# Editing a minibinder against a Barnesiella T9SS type A sorting domain-containing protein

The target was a T9SS type A sorting domain-containing protein from unclassified Barnesiella.

Target sequence, possibly one domain of the protein: MTTPIAELEVYGKDGTAIDEITVSRVLVAPNPVNQGQKMAVAADQAESIEIYSMQGALVKAERAEETITFVSTDDLTPGIYFMVVKGADYTETVKVIVK

Starting binder: DDIEEFEELAKEVLKLAQEVDDDETTDIAAAFFYIAKAMKKRIKLLKNSEEYPRYERMVKSGKKELKKIKKVLKEKKKAKKKKS

Backbone model:
């Protein structure tokens, strides 16, 4: 029974093309990022970037005025964060690790 | 190729920023280099993808920004060399 459920992990291993379609419209690098270094956020037509803690608190917000935005991590403690990138026709969430 | 040029330009700008000891610009140039590498990897994975024009726009924008930074760094390098 559990074997058929494992096939629902279609995004990486079973030979379907789903991975190519599910690739985020947003790239973040480096990820993980060392605290104190900048992240580059590449996102076409993005308008805002927000970073939330694992507990859901907004800890950082930036306007995206260009295709690539640089985000400082000086004020982010090491941990896992969720970056929400919004454009006029999309919202994407990316897991970010500060180390 | 535009993505190869973007990566090469990012490496060049990183080297220049380090040469002039501009820590903030070095951090930005390093981030440019990392995102160029990530884009290059993603483009290789997305053969015949409808997302390719989006990446072309992002690469073009990134190259434009890197060229601006390169110009500023060359001016700083010239001033630093004159000072020493």
């Amino acid at each position: 029974m559990t074997t058929p459920i494992a096939e629902l992990e279609v995004y990486g291993k079973d030979g379907t093309a789903i991975d190519e379609i599910t690739v985020s419209r947003v790239l973040v690098a480096p990820n993980p990022v060392n605290q104190g270094q900048k992240m580059a956020v590449a996102a076409d037509q993005a308008e805002s970037i927000e970073i939330y803690s694992m507990q859901g608190a907004l800890v950082k917000a930036e306007r995206a005025e260009e295709t690539i935005t640089f985000v400082s991590t000086d004020d982010l403690t090491p941990g896992i964060y969720f970056m929400v990138v919004k454009g006029a026709d999309y919202t994407e969430t990316v897991k970010v690790i500060v180390k | 190729d535009d993505i190869e040029e973007f990566e090469e330009l990012a490496k060049e700008v990183l080297k220049l920023a380090q040469e002039v000891d501009d820590d903030e610009t070095t951090d930005i140039a390093a981030a440019f280099f990392y995102i160029a590498k990530a884009m290059k990897k993603r483009i290789k994975l997305l053969k015949n993808s409808e997302e390719y024009p989006r990446y072309e726009r992002m690469v073009k924008s990134g190259k434009k920004e890197l060229k601006k930074i390169k110009k500023v760094l060359k001016e700083k390098k010239k001033a630093k060399k004159k000072k020493s």

Every structure and binding effect described here was predicted by computation, not measured.

## Tyr55Pro

The calculation disfavored Tyr55Pro relative to the starting binder, which remained the current lead. In the binder's third helix, Tyr55 had only grazed target Val23, Ser24 and Leu27. Proline made no lasting contact, and neighboring binder Arg54 lost its packing against target Arg25 and Asp44. Proline lacks the backbone NH used in helical hydrogen bonds, so local distortion was a plausible cause.

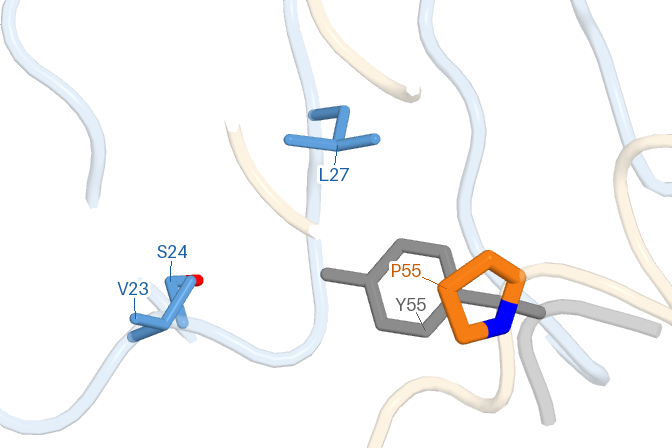
Tyr55Pro beside target Val23, Ser24 and Leu27, with the old side chain gray, the new one orange and target residues blue. Here and below, any dashes link polar atoms that lie close in one sampled model; the text goes by what most predictions agree on, which may be fewer bonds.

## Met58Tyr

Met58Tyr was favored by the calculation and was carried forward in the current lead. Both side chains reached from the third helix to target Ala42, Ala43, Asp44 and Thr67, but tyrosine added hydrogen bonds to the backbone of target Arg25 and Asp44. Its ring preserved the packing while offering a polar hydroxyl. This apparently outweighed two losses: binder Arg42's hydrogen bond to the target Val26 backbone, and binder Arg54's contact with Asp44.

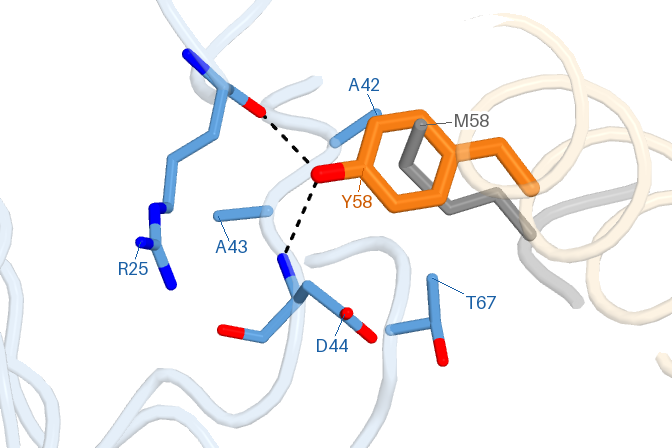
Met58Tyr among target Arg25, Ala42, Ala43, Asp44 and Thr67.

## Tyr34Ile

Tyr34Ile, in the second helix, was strongly disfavored against the current lead. The tyrosine had rested on target Ala29 and Pro30, a nonpolar surface suited to a flat ring. With isoleucine, the binder could not be placed reliably, leaving no new contacts to explain so large a penalty.

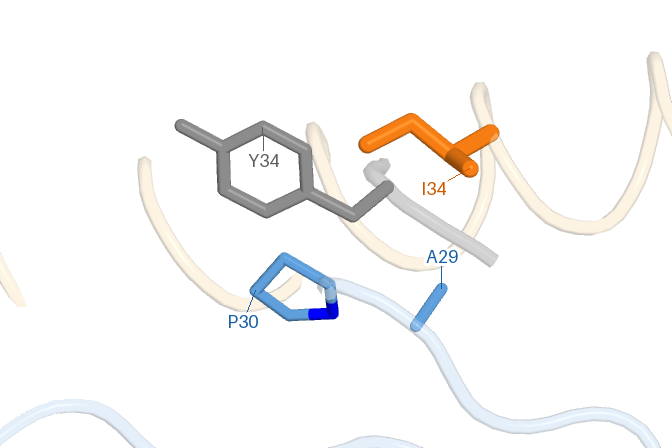
Tyr34Ile near target Ala29 and Pro30.

## Phe32Pro

The calculation strongly disfavored Phe32Pro. Binder Phe32 had lain against Phe70 on a target strand, whereas the proline design gave no dependable bound arrangement. Proline probably disrupted the second helix, which supplied much of the interface.

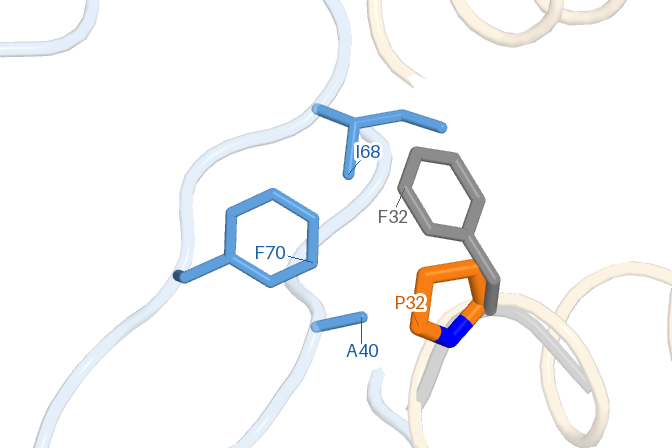
Phe32Pro with target Ala40, Ile68 and Phe70.

## Phe32Met

Phe32Met was neither favored nor disfavored, and the current lead stood. Methionine kept the contact with target Phe70 and also reached Ile68. An aromatic ring thus seemed unnecessary here, provided the replacement was hydrophobic and compatible with a helix.

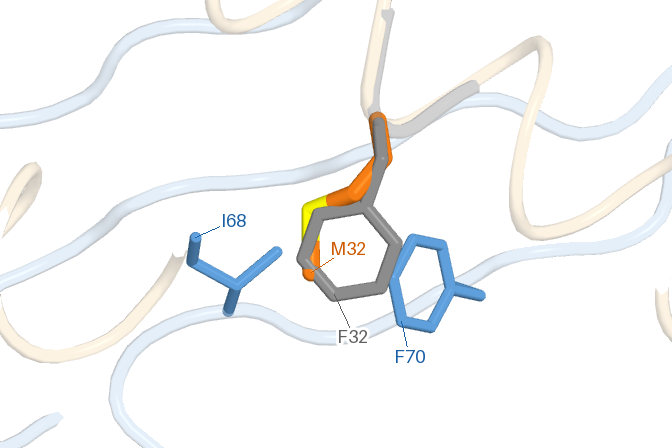
Phe32Met beside target Ile68 and Phe70.

## Ala38Asp + Arg54Asp + Tyr58Asp

Together, Ala38Asp + Arg54Asp + Tyr58Asp were strongly disfavored, and no trustworthy complex emerged. In the current lead, binder Ala38 touched target Leu27, binder Arg54 lay against the like-charged target Arg25, and binder Tyr58 bonded to the target backbone. Aspartate at 58 removed the ring and could have repelled target Asp44, although this design alone could not apportion blame among the edits.

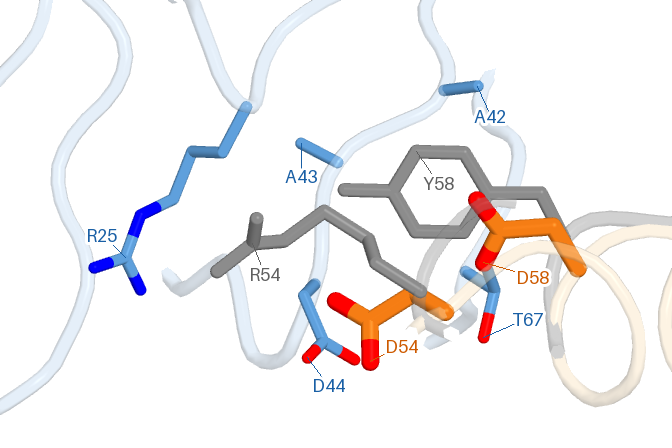
Arg54Asp + Tyr58Asp laid onto the earlier design's pose, near target Arg25, Ala42, Asp44 and Thr67.

## Ala38Asp

On its own, Ala38Asp left the prediction essentially unchanged and was not kept. Alanine had packed from the second helix against target Leu27, while aspartate only brushed Leu27 and Ala29. Binder Tyr55 and Tyr58 gained contact with Leu27, and binder Ala31 with target Ala40, perhaps compensating. This pointed to the edits at 54 and 58, or the combination, as the source of the preceding penalty.

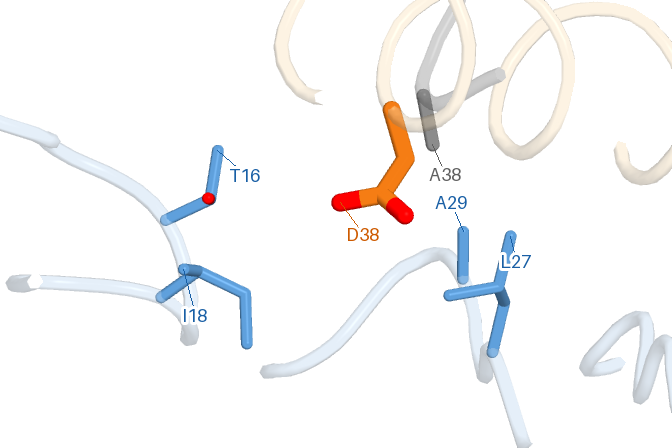
Ala38Asp with target Thr16, Ile18, Leu27 and Ala29.

## Asp27Asn

Asp27Asn was heavily disfavored by the calculation. In the binder's second helix, Asp27 had sat against target Lys38. Asparagine kept that contact, touched target Gln37 and hydrogen-bonded to the backbone of target Gly36, so the contacts alone did not explain the result. Removing a negative charge beside the lysine may have cost more than these additions returned.

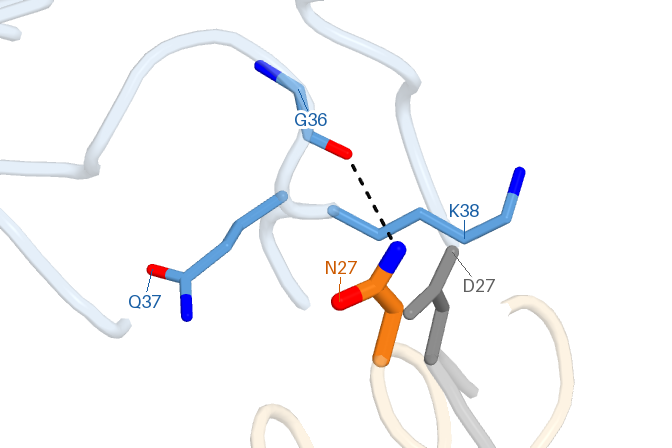
Asp27Asn beside target Gly36, Gln37 and Lys38.

## Ala31Leu

The calculation disfavored Ala31Leu. Alanine, in the second helix, had fitted against target Lys38 and Phe70, and leucine extended to Met39 and Ala40 as well. Binder Arg54 regained target Asp44, but binder Asp27 and Ile28 both lost their packing against Lys38. The larger side chain seemed to win its own contacts by crowding out those of its neighbors.

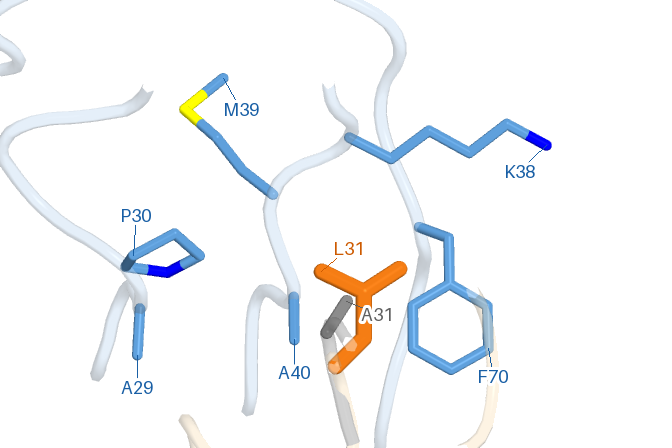
Ala31Leu among target Lys38, Met39, Ala40 and Phe70.

## Ile35Met + Leu45His + Tyr58Gln

The design with Ile35Met + Leu45His + Tyr58Gln came out about level with the current lead and did not replace it. In the second helix, Met35 kept isoleucine's contacts with target Leu27, Ala29, Ala40 and Ala42 and added Val28 and Val41. Binder position 45 had no persistent partner before or after.

Binder Gln58 touched Ala42 and hydrogen-bonded to target Asp44, but lacked tyrosine's backbone bonds and broader packing. Gains at 35 may have offset losses at 58, though neither edit was isolated.

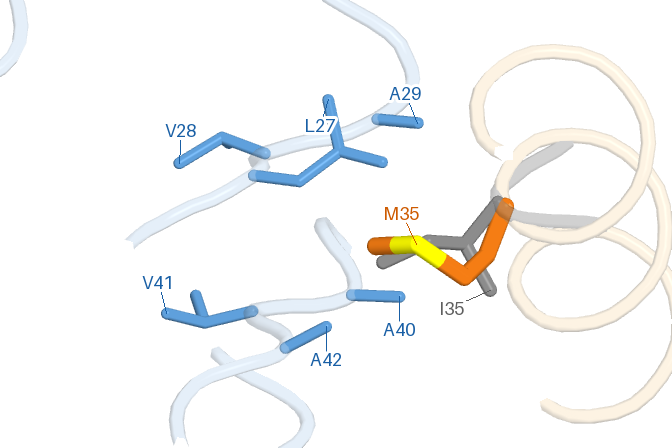
Ile35Met with target Leu27, Val28, Ala29, Ala40, Val41 and Ala42.

## Tyr58Glu

Tyr58Glu was strongly disfavored. Tyrosine's packing and its bonds to the backbone of target Arg25 and Asp44 gave way to a complex too uncertain to interpret. Charged glutamate cannot donate a side-chain hydrogen bond and would probably repel Asp44. Since the similarly sized glutamine had been tolerated, albeit with other edits, charge was a likelier explanation than size.

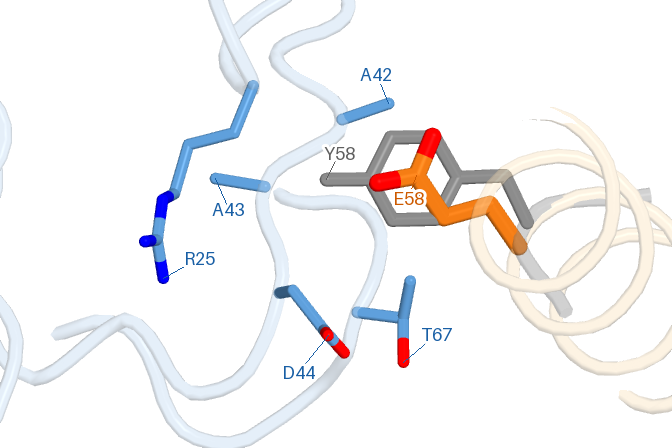
Tyr58Glu laid onto the earlier design's pose, near target Arg25, Ala42, Asp44 and Thr67.

## Ile28Glu + Phe32Met + Ile35Leu

The calculation favored Ile28Glu + Phe32Met + Ile35Leu, and these second-helix edits joined Met58Tyr in the current lead. Binder Ile28 had leaned on target Lys38 and Phe70; glutamate retained Phe70 and formed a salt bridge with the lysine. Binder Met32 again spanned target Ile68 and Phe70, while Leu35 covered the same target residues as isoleucine. Nearby, binder Ala31 exchanged Lys38 for target Met39 and Ala40, and in the third helix Arg54 regained target Asp44.

The new charge pair was an attractive explanation, especially as Phe32Met alone had been neutral. However, Glu28 and Leu35 were never tested separately, so the credit belonged to the set.

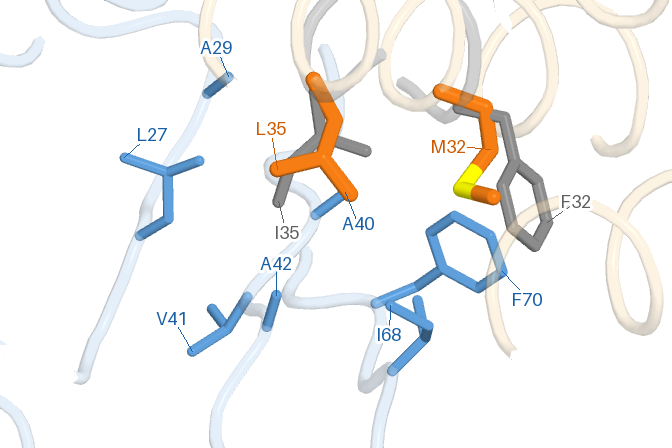
Phe32Met + Ile35Leu with target Leu27, Ala29, Ala40, Ala42, Ile68 and Phe70.

## Tyr34Val + Leu35Met + Ser61Met

The calculation showed no clear preference for Tyr34Val + Leu35Met + Ser61Met, and the current lead stayed. Binder Val34 still met target Ala29 and Pro30, Met35 added target Val28 and Val41, and Met61 kept serine's contact from the third helix to target Thr67. Meanwhile, binder Ala31 lost target Phe70, and Tyr58 lost a hydrogen bond it had acquired to the target Asp44 side chain.

Valine and isoleucine both branch close to the backbone, so branching alone could not readily explain the earlier Tyr34Ile result. The surrounding edits may have mattered.

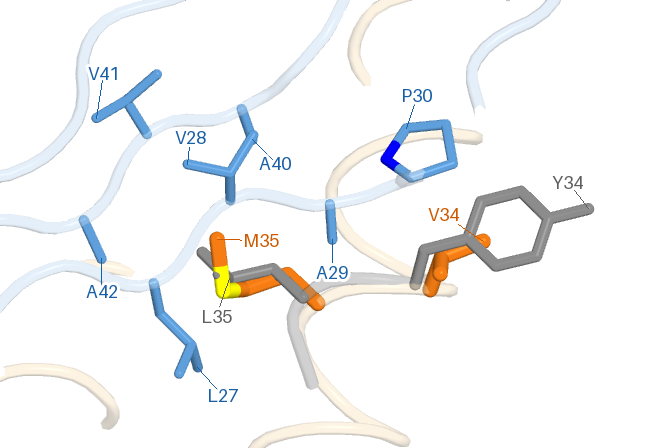
Tyr34Val + Leu35Met near target Leu27 through Pro30 and Ala40 through Ala42.

## Glu75Val

Glu75Val made no appreciable difference to the calculation and was not retained. Neither side chain at this third-helix position engaged the target consistently, which probably explained why exchanging a charge for a hydrophobic group mattered so little.

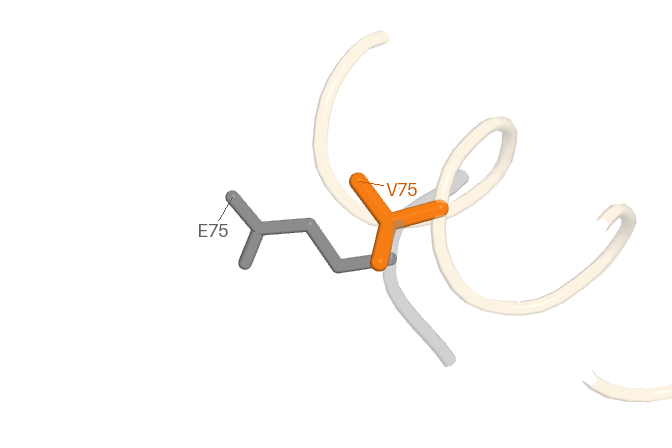
Glu75Val, with no target residue close enough to be drawn.

## Asp27Gln + Met32Trp + Tyr58Asn

Asp27Gln + Met32Trp + Tyr58Asn was strongly disfavored by the calculation. Binder Gln27 stayed against target Lys38 but carried no charge, and Trp32 kept target Ile68 and Phe70. The short Asn58 lost tyrosine's hydrogen bonds and only skimmed the surface. Binder Arg42 also lost its bond to the target Ser24 backbone, and binder Arg54 its salt bridge with target Asp44. Earlier single edits made positions 27 and 58 plausible contributors, without clearing tryptophan.

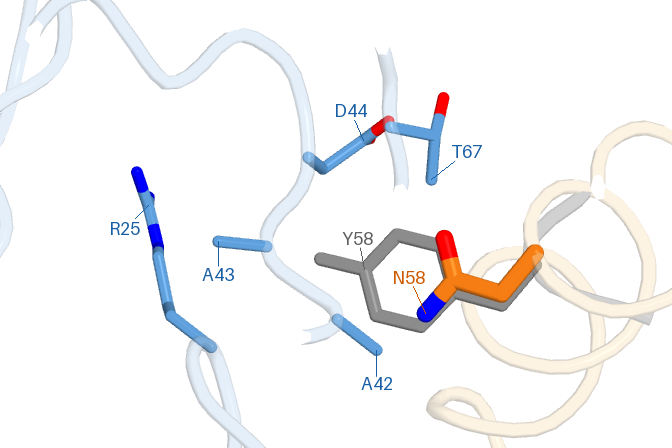
Tyr58Asn among target Arg25, Ala42, Ala43, Asp44 and Thr67.

## Leu35Phe + Arg42Tyr + Arg54Glu

The calculation disfavored Leu35Phe + Arg42Tyr + Arg54Glu by a wide margin. Binder Phe35 reached the same target residues as leucine despite its bulk. Further along the second helix, Tyr42 touched target Val23 in place of arginine's bond to the Ser24 backbone.

Binder Glu54 scarcely reached target Arg25 and gave up arginine's salt bridge with target Asp44, whose side chain also lost its bond from binder Tyr58. Removing the like-charge pairing with Arg25 thus produced no new salt bridge. The lost polar interactions may have driven the result, but no edit could be singled out.

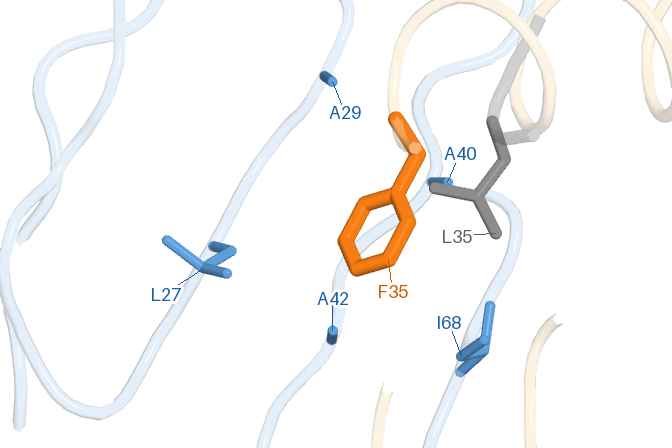
Leu35Phe with target Leu27, Ala29, Ala40, Ala42 and Ile68.

## Glu28Met + Tyr34Asp + Glu65Leu

Glu28Met + Tyr34Asp + Glu65Leu was neither favored nor disfavored, leaving the current lead in place. Binder Met28 touched target Lys38 and Phe70 without the salt bridge, and Asp34 maintained contact with target Ala29 and Pro30. In the third helix, Leu65 removed a negative charge near target Glu66 and added Ile68 to its Phe70 contact. That may have balanced the loss at 28, or the salt bridge may have contributed little.

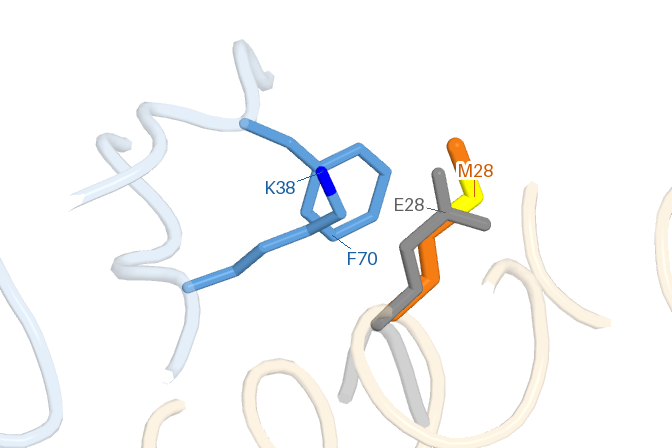
Glu28Met beside target Lys38 and Phe70.

## The final design and what the predictions favored

The best design overall carried Ile28Glu + Phe32Met + Ile35Leu + Met58Tyr, and the calculation strongly favored it over the starting binder.

Final sequence: DDIEEFEELAKEVLKLAQEVDDDETTDEAAAMFYLAKAMKKRIKLLKNSEEYPRYERYVKSGKKELKKIKKVLKEKKKAKKKKS

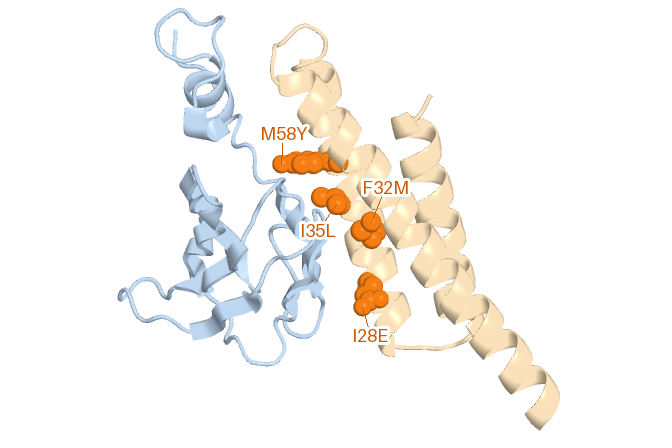
The whole final complex, with the target pale blue, the binder pale orange and side chains that differ from the start as orange spheres.

Along the binder's second helix, the predictions favored nonpolar side chains facing the target's strands: a small alanine at 31, methionine or phenylalanine at 32 against target Phe70, and leucine, isoleucine or methionine at 35 over target Leu27, Ala29, Ala40 and Ala42. Acidic residues suited target Lys38, which formed salt bridges with binder Glu24 and Glu28, although the clearest single-edit evidence was for keeping Asp27.

On the third helix, the predictions favored tyrosine at 58, combining packing with hydrogen bonds to the target backbone. Binder Arg54 and Arg57 paired with target Asp44, while binder Arg42 and Tyr55 bonded to the target Ser24 backbone. Binder positions 38 and 75 tolerated the edits tried, and 34 did so only in combinations on a later lead.

The changes to avoid, by these predictions, were proline in the interface helices, extra bulk at 31, isoleucine alone at 34, loss of the negative charge at 27, and an acidic side chain facing target Asp44 from position 58 or, less certainly, 54.